Researcher: The target is a transmembrane-helix-containing protein from an unclassified Caudoviricetes virus, possibly just one domain of it: MRTLVFITLLLNLTFQPHVVASTLTEDCKVRAETAKVLKMAYDKGLPKSQFLLVYQGSDEWNRSVRDIIHAIYRGDTDNVTASQLYDAVYSICLN

The starting nanobody is: QVQLVESGGGLVQAGGSLRLSCAASGSIFSLFYVGWYRQAPGKERELVAAIIIRDGKAYYADSVKGRFTISRDNAKNTVYLQMNSLKPEDTAVYYCAALNRNDLEYYWGQGTQVTVSS

Folding the sequences together gives this model.
């Protein structure tokens, strides 16, 4: 009897829609996309206060995003495009 | 360009529950995040909860943490705010707002009144 195969198939049936096989890749895309949107907003002249409201939490993710907001708005990324910032953040996150 | 329509507000007794809905006219995936804001008379508008559309990560203000839950239904292009254990100080007009990721403009709903009686 192939009970292990049956259990594996059932787990795959229930987990495939929620599979996290690319969890690191997806997390790094979220980080890179977040940085890109913040950079585009800065380049367009949106005030940083609009983003600080969303990222006010005390957890490490919120703190890391606030660090990115402050770095962008003090001009640290003035030498790069939003697309270049995406690529840099994505690459750093994966490695 | 997106239109946001809130619904689900009303009058409820303290300790009760309400669920607010924010329906987007277009695909929710054009939005970077959706936030619920509230404004009581004579007070500044404050962010209550927000959700990042792509991954479902959520933020909550300390005053509502553990009582309110933000969620999304991508098929319906709708964001929800489940409000439990309501208190009189939760009385406000509640607004949903979203940042469109493509044009970087904020879009605001018209607001829905929530009144919590003692």

Where do they meet?

Modeller: On a mostly helical face. All structures and outcomes here are model predictions, and none comes from experiment. Numbering is sequential along each chain, not an antibody scheme.

In CDR1, Phe32 rests on target Thr34 and Val37. In CDR2, Arg54 forms salt bridges with target Glu26 and Glu33. In CDR3, Leu99 meets target Phe51, while Leu104 covers target Met40, Ala41 and Lys44. Each trial substitutes nanobody residues and is compared with the template, the best design so far.

Researcher: What happens with arginine in place of Tyr59, phenylalanine in place of Leu99, asparagine in place of Asp103 and tryptophan in place of Leu104?

Modeller: Predicted affinity decreases. Tyr59 hydrogen-bonds to target Gln56 in the template, and both leucines make hydrophobic contacts that larger rings might crowd. The variant cannot be placed reliably, so the cause stays open.

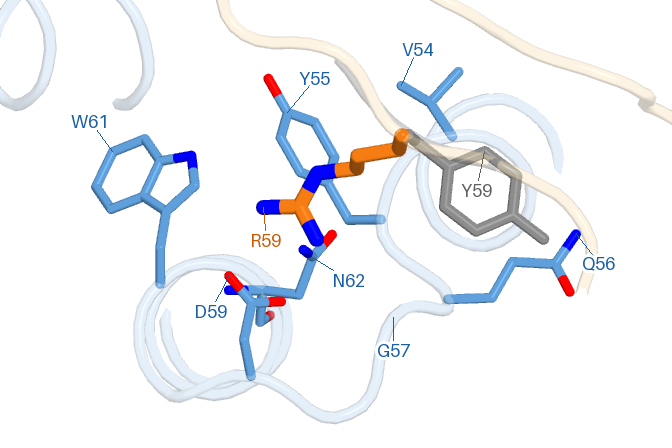
Arginine in place of Tyr59, overlaid on the template's pose near target Gln56, with the old side chain gray, the new orange and target residues blue. Dashes in these pictures mark polar contacts in a single prediction; some don't hold up in repeat predictions, and the text doesn't count them.

Researcher: Isoleucine in place of Phe32, with histidine in place of Asp55?

Modeller: The pair comes out behind in the prediction. It alters the contacts with target Thr34 and Val37 and, through Asp55, with target Val30. No dependable pose shows which matters.

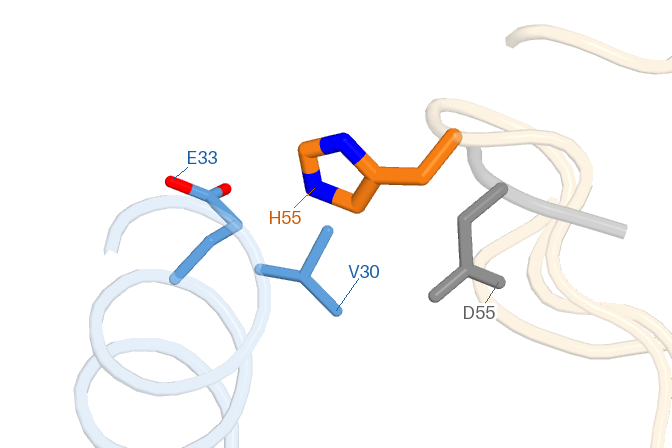
Histidine in place of Asp55, near target Val30 and Glu33.

Researcher: Glutamine in place of Glu105?

Modeller: That is predicted to be deleterious, and the pose becomes uncertain. Glutamine has a similar shape but no charge, so losing Glu105's salt bridge to target Lys44 is the likely cost.

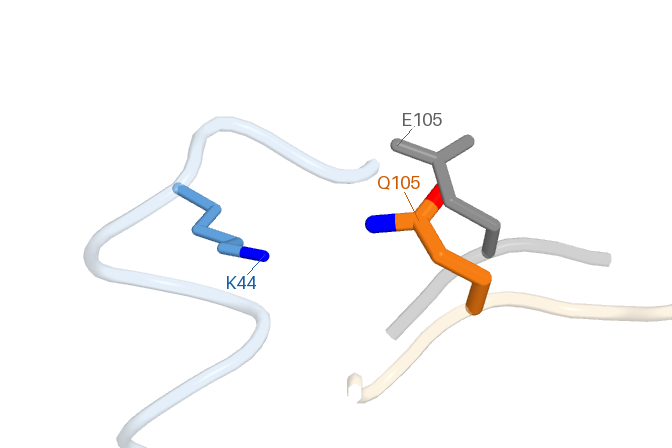
Glutamine in place of Glu105, near target Lys44.

Researcher: Tyrosine in place of Phe32, and glutamine in place of Arg101?

Modeller: This scores below the template, with no reliable pose. Arg101's salt bridge to target Glu33 needs a positive charge, though the added hydroxyl near target Val37 could also be responsible.

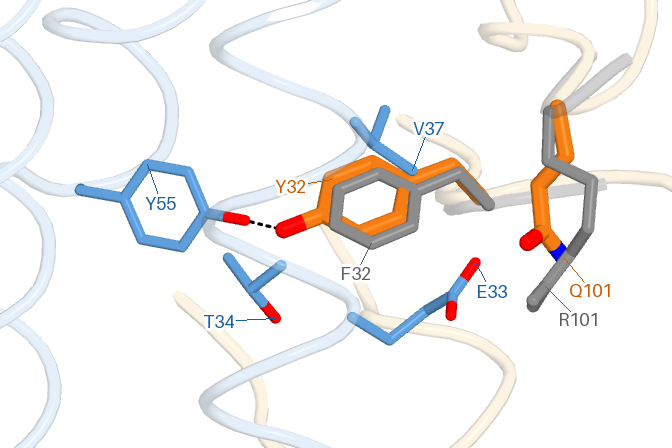
Tyrosine in place of Phe32 and glutamine in place of Arg101, near target Glu33, Thr34 and Val37.

Researcher: How about serine in place of Arg54, glutamine in place of Asp55, lysine in place of Arg101 and tryptophan in place of Tyr106?

Modeller: Predicted affinity decreases. Serine cannot reproduce Arg54's salt bridges, and tryptophan lacks the hydroxyl of Tyr106, which hydrogen-bonds to target Gln50. These are only suspects, since the new pose is unresolved.

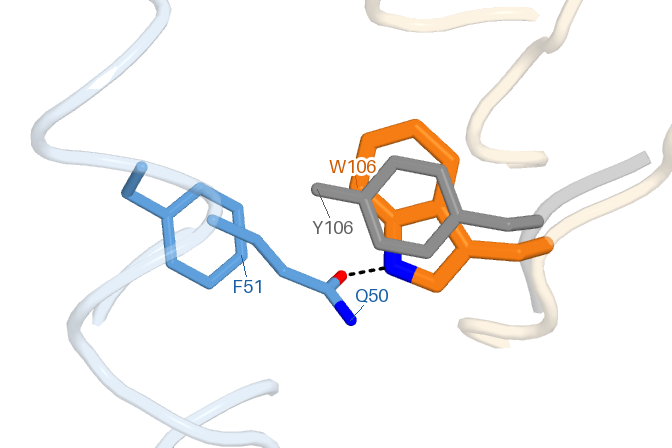
Tryptophan in place of Tyr106, near target Gln50 and Phe51.

Researcher: Glutamate in place of Tyr33, serine in place of both Ala50 and Asp55, and asparagine in place of Lys57?

Modeller: The set comes out behind in the prediction and finds no trustworthy placement. In the template, Tyr33 leans on target Val54, Ala50 grazes it, and Lys57 brushes target Trp61. More polar groups beside that valine may be unwelcome.

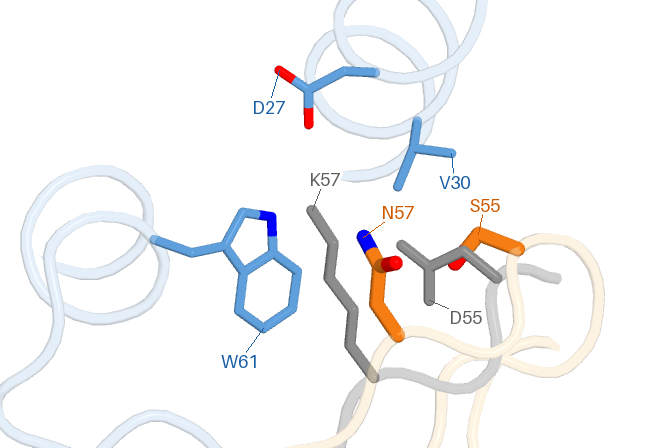
Asparagine in place of Lys57 and serine in place of Asp55, near target Asp27, Val30 and Trp61.

Researcher: And glutamate alone in place of Ala50?

Modeller: It is predicted to be deleterious. The pose is uncertain, but a larger, charged side chain in CDR2 plausibly fits poorly against hydrophobic target Val54.

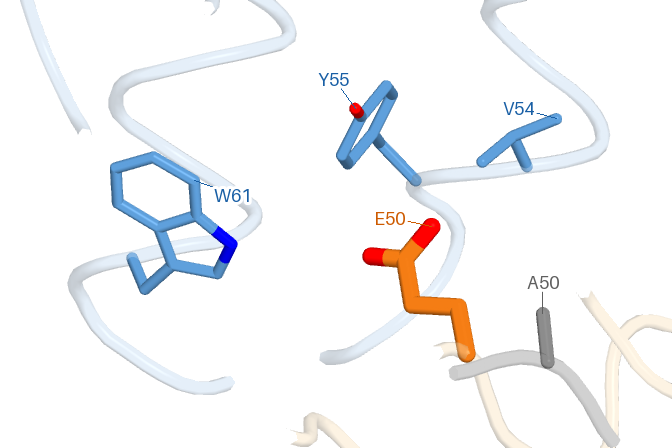
Glutamate in place of Ala50, near target Val54, Tyr55 and Trp61.

Researcher: Glutamine in place of Ile52, with asparagine in place of Asp55?

Modeller: Predicted affinity increases greatly, and this becomes the template. Ile52 simply lies against target Tyr55, whereas glutamine hydrogen-bonds to both target Thr34 and Tyr55. Asn55 keeps the contact with target Val30, now joined by Arg54. The new bonds may help, as may removing a negative charge near an acidic patch, but the substitutions are not separated.

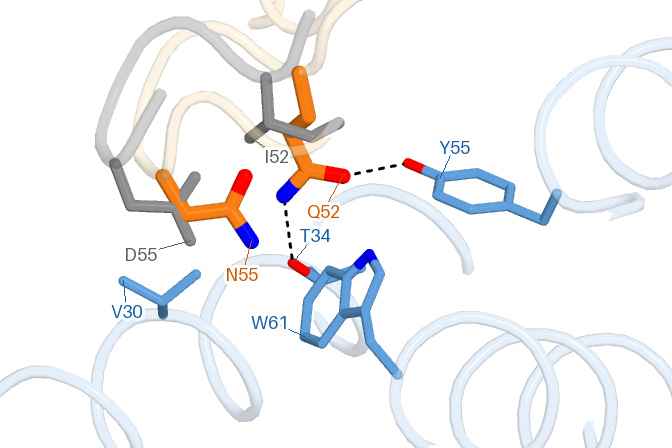
Glutamine in place of Ile52 and asparagine in place of Asp55, near target Val30, Thr34 and Tyr55.

Researcher: Valine in place of Leu104?

Modeller: It scores above the template and is carried forward. Leucine here touches target Met40 and Lys44, and valine adds Ala41, suggesting that the shorter branch sits more snugly against the helix. Meanwhile, nanobody Tyr59 loses its hydrogen bond to target Gln56 and gains contact with target Val54.

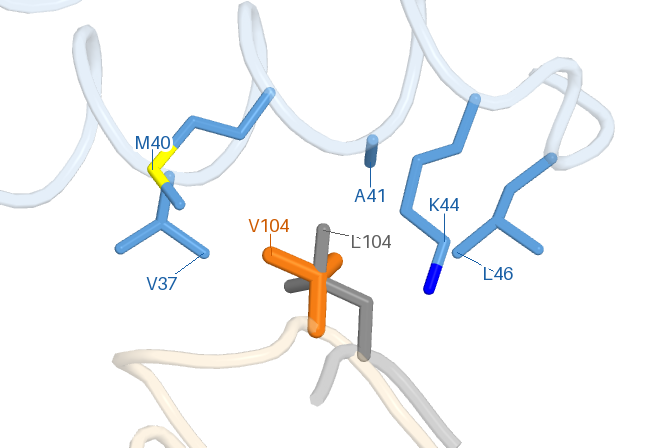
Valine in place of Leu104, near target Met40, Ala41 and Lys44.

Researcher: Glutamate in place of Asp103?

Modeller: Predicted affinity decreases. Asp103 only skims target Lys44, while Glu103 makes a backbone hydrogen bond to it, and nanobody Tyr59 regains its bond to target Gln56. However, Val104 loses contact with that lysine, which may outweigh the gains.

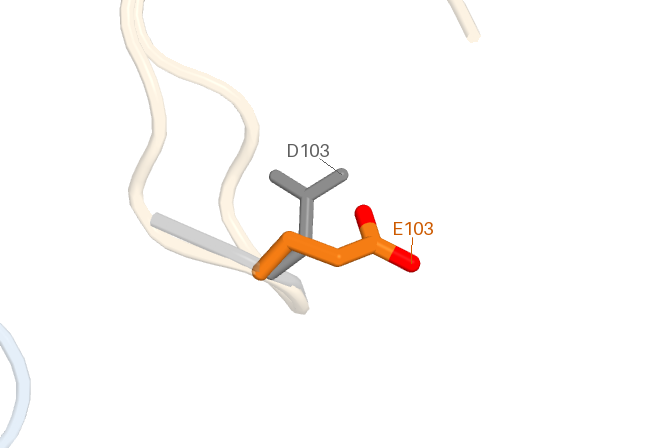
Glutamate in place of Asp103, with no target residue close enough to be drawn.

Researcher: Serine in place of Leu99, and asparagine in place of Arg101?

Modeller: This comes out far behind in the prediction, without a credible pose. Serine offers target Phe51 little hydrophobic surface, and asparagine cannot form a salt bridge with target Glu33. Either loss could matter.

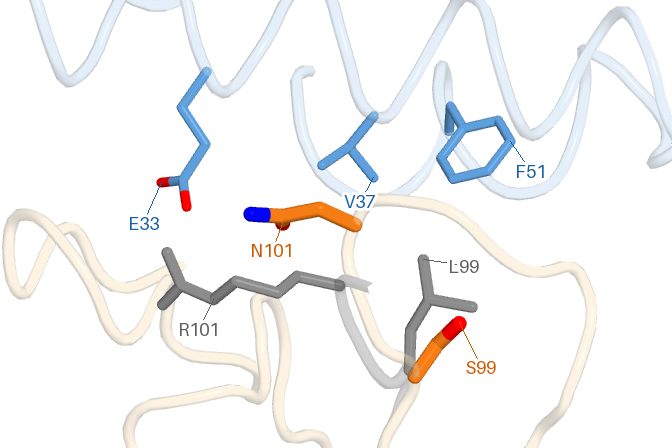
Serine in place of Leu99 and asparagine in place of Arg101, overlaid on the template's pose near target Glu33 and Phe51.

Researcher: Glutamate in place of Lys57?

Modeller: The charge reversal is predicted to be deleterious. Lysine lies against target Trp61. Glutamate trades that for a hydrogen bond to target Asn62, but sits near target Asp59, probably causing repulsion. Nanobody Tyr59 also leaves target Val54.

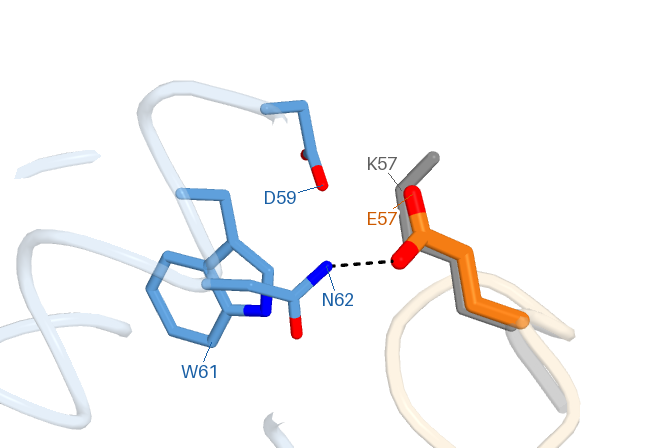
Glutamate in place of Lys57, near target Asp59, Trp61 and Asn62, with the old binder overlaid on the new pose.

Researcher: Valine in place of Phe32, and threonine in place of Tyr33?

Modeller: They score far below the template. Valine scarcely reaches target Val37 and Tyr55, giving up Phe32's packing on target Thr34 and Val37. Threonine keeps target Val54 and hydrogen-bonds to target Tyr55, but loses Tyr33's contact with target Phe51. The missing phenylalanine ring is a plausible cause, though it is not isolated.

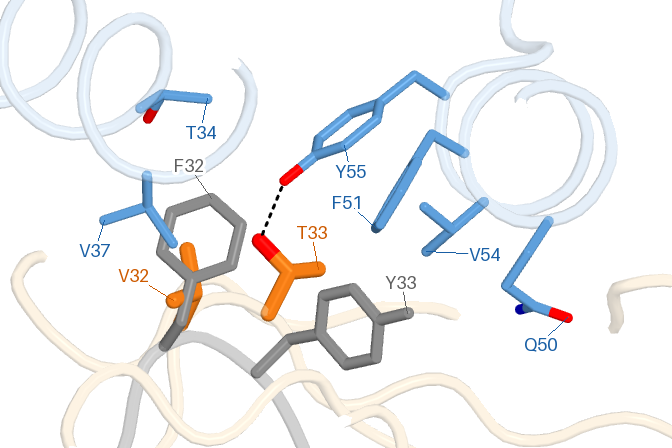
Valine in place of Phe32 and threonine in place of Tyr33, near target Thr34, Val37, Val54 and Tyr55.

Researcher: Proline in place of Tyr106?

Modeller: It is predicted to be about neutral, so the template stays. Tyr106 only brushes target Gln50 and Phe51 here, while proline nestles against both and target Val54. The pose shifts: nanobody Tyr33 and Tyr37 gain hydrogen bonds, but contacts with target Leu53 and Trp61 are lost. The changes seem to cancel.

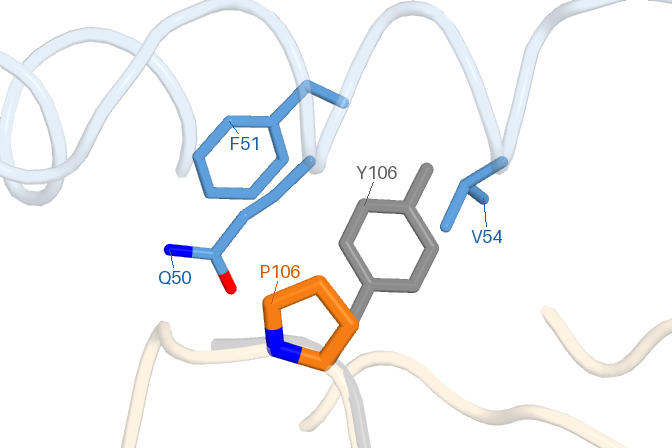
Proline in place of Tyr106, near target Gln50, Phe51 and Val54, with the old binder overlaid on the new pose.

Researcher: Isoleucine in place of Tyr33, leucine in place of Gln52, arginine in place of Lys57 and lysine in place of Arg101?

Modeller: Predicted affinity decreases sharply, although Arg57 gains a salt bridge to target Asp59 and Lys101 keeps the one to target Glu33. Ile33 loses target Phe51 and hardly touches target Val54. Leu52 cannot make side-chain hydrogen bonds, but Gln52's contacts are also faint in this template, so the explanation is incomplete.

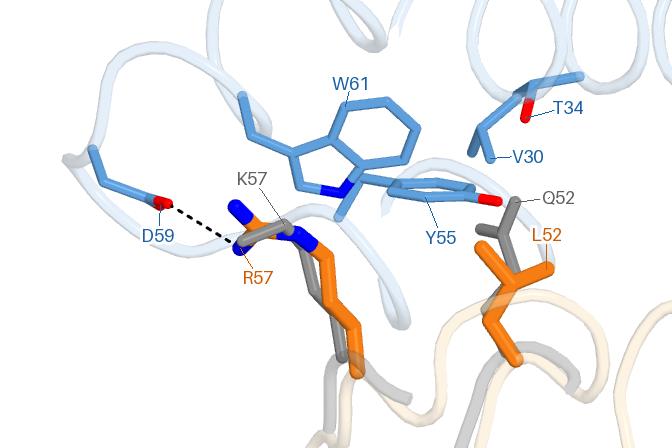
Leucine in place of Gln52 and arginine in place of Lys57, near target Tyr55, Asp59 and Trp61.

Researcher: Alanine in place of Tyr33, aspartate in place of Asn100, lysine in place of Arg101 and threonine in place of Asp103?

Modeller: The combination comes out ahead in the prediction and becomes the template. Thr103 makes a backbone hydrogen bond to target Lys44, and Lys101 preserves the salt bridge to target Glu33. Ala33 gives up target Phe51 and Val54, position 100 has no lasting contact either way, and Arg54 approaches like-charged target Lys29. These contacts do not clearly explain the gain, but the Tyr33 ring appears dispensable here.

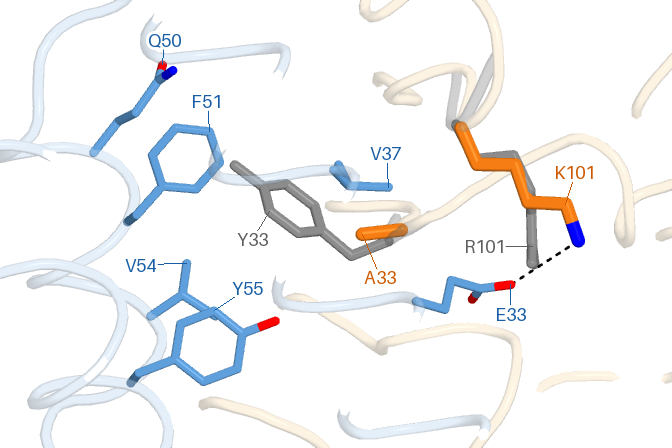
Lysine in place of Arg101 and alanine in place of Tyr33, near target Glu33, Phe51 and Val54.

Researcher: Leucine in place of Tyr59, with isoleucine in place of Thr103?

Modeller: That is predicted to be strongly deleterious, leaving no reliable pose. Tyr59 spans target Leu53, Val54 and Gln56, which leucine may cover poorly. Isoleucine could also disturb the loop beside target Lys44.

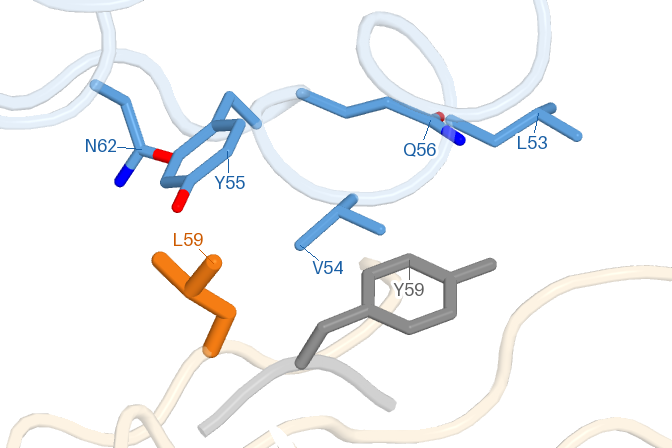
Leucine in place of Tyr59, near target Leu53, Val54 and Gln56.

Researcher: Which design is best overall?

Modeller: The one carrying Ala33, Gln52, Asn55, Asp100, Lys101, Thr103 and Val104. It scores far above the start, with a confidently predicted interface: QVQLVESGGGLVQAGGSLRLSCAASGSIFSLFAVGWYRQAPGKERELVAAIQIRNGKAYYADSVKGRFTISRDNAKNTVYLQMNSLKPEDTAVYYCAALDKNTVEYYWGQGTQVTVSS

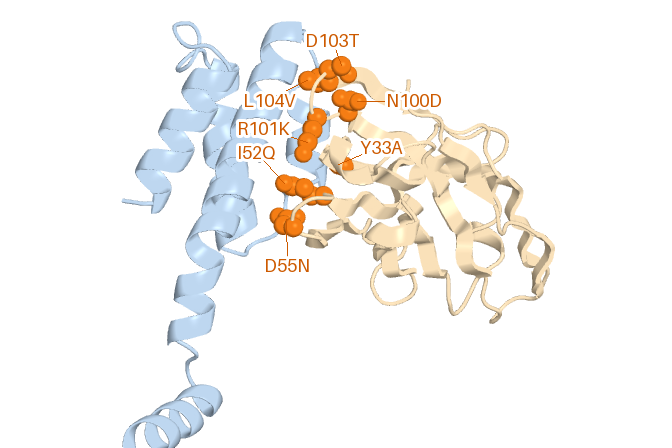
The final complex, with the target pale blue, the nanobody pale orange and side chains that differ from the start as orange spheres.

Researcher: What does this target want from a binder?

Modeller: The predictions favor positive charges at nanobody positions 54 and 101, facing target Glu26 and Glu33. They favor glutamine at 52, bonding to target Thr34 and Tyr55, together with neutral asparagine at 55. Packing comes from Phe32 on target Thr34 and Val37, Tyr59 along target Leu53 and Val54, Leu99 on target Phe51, and a compact valine at 104 against target Met40 and Ala41. Several of these preferences rest on combined substitutions, while positions 33 and 106 allow some latitude.

The predictions argue against glutamate at nanobody positions 50, 57 or 103, and against neutralizing Glu105, at least in the starting design. An extra hydrogen bond or salt bridge does not guarantee higher predicted affinity, especially when packing is lost.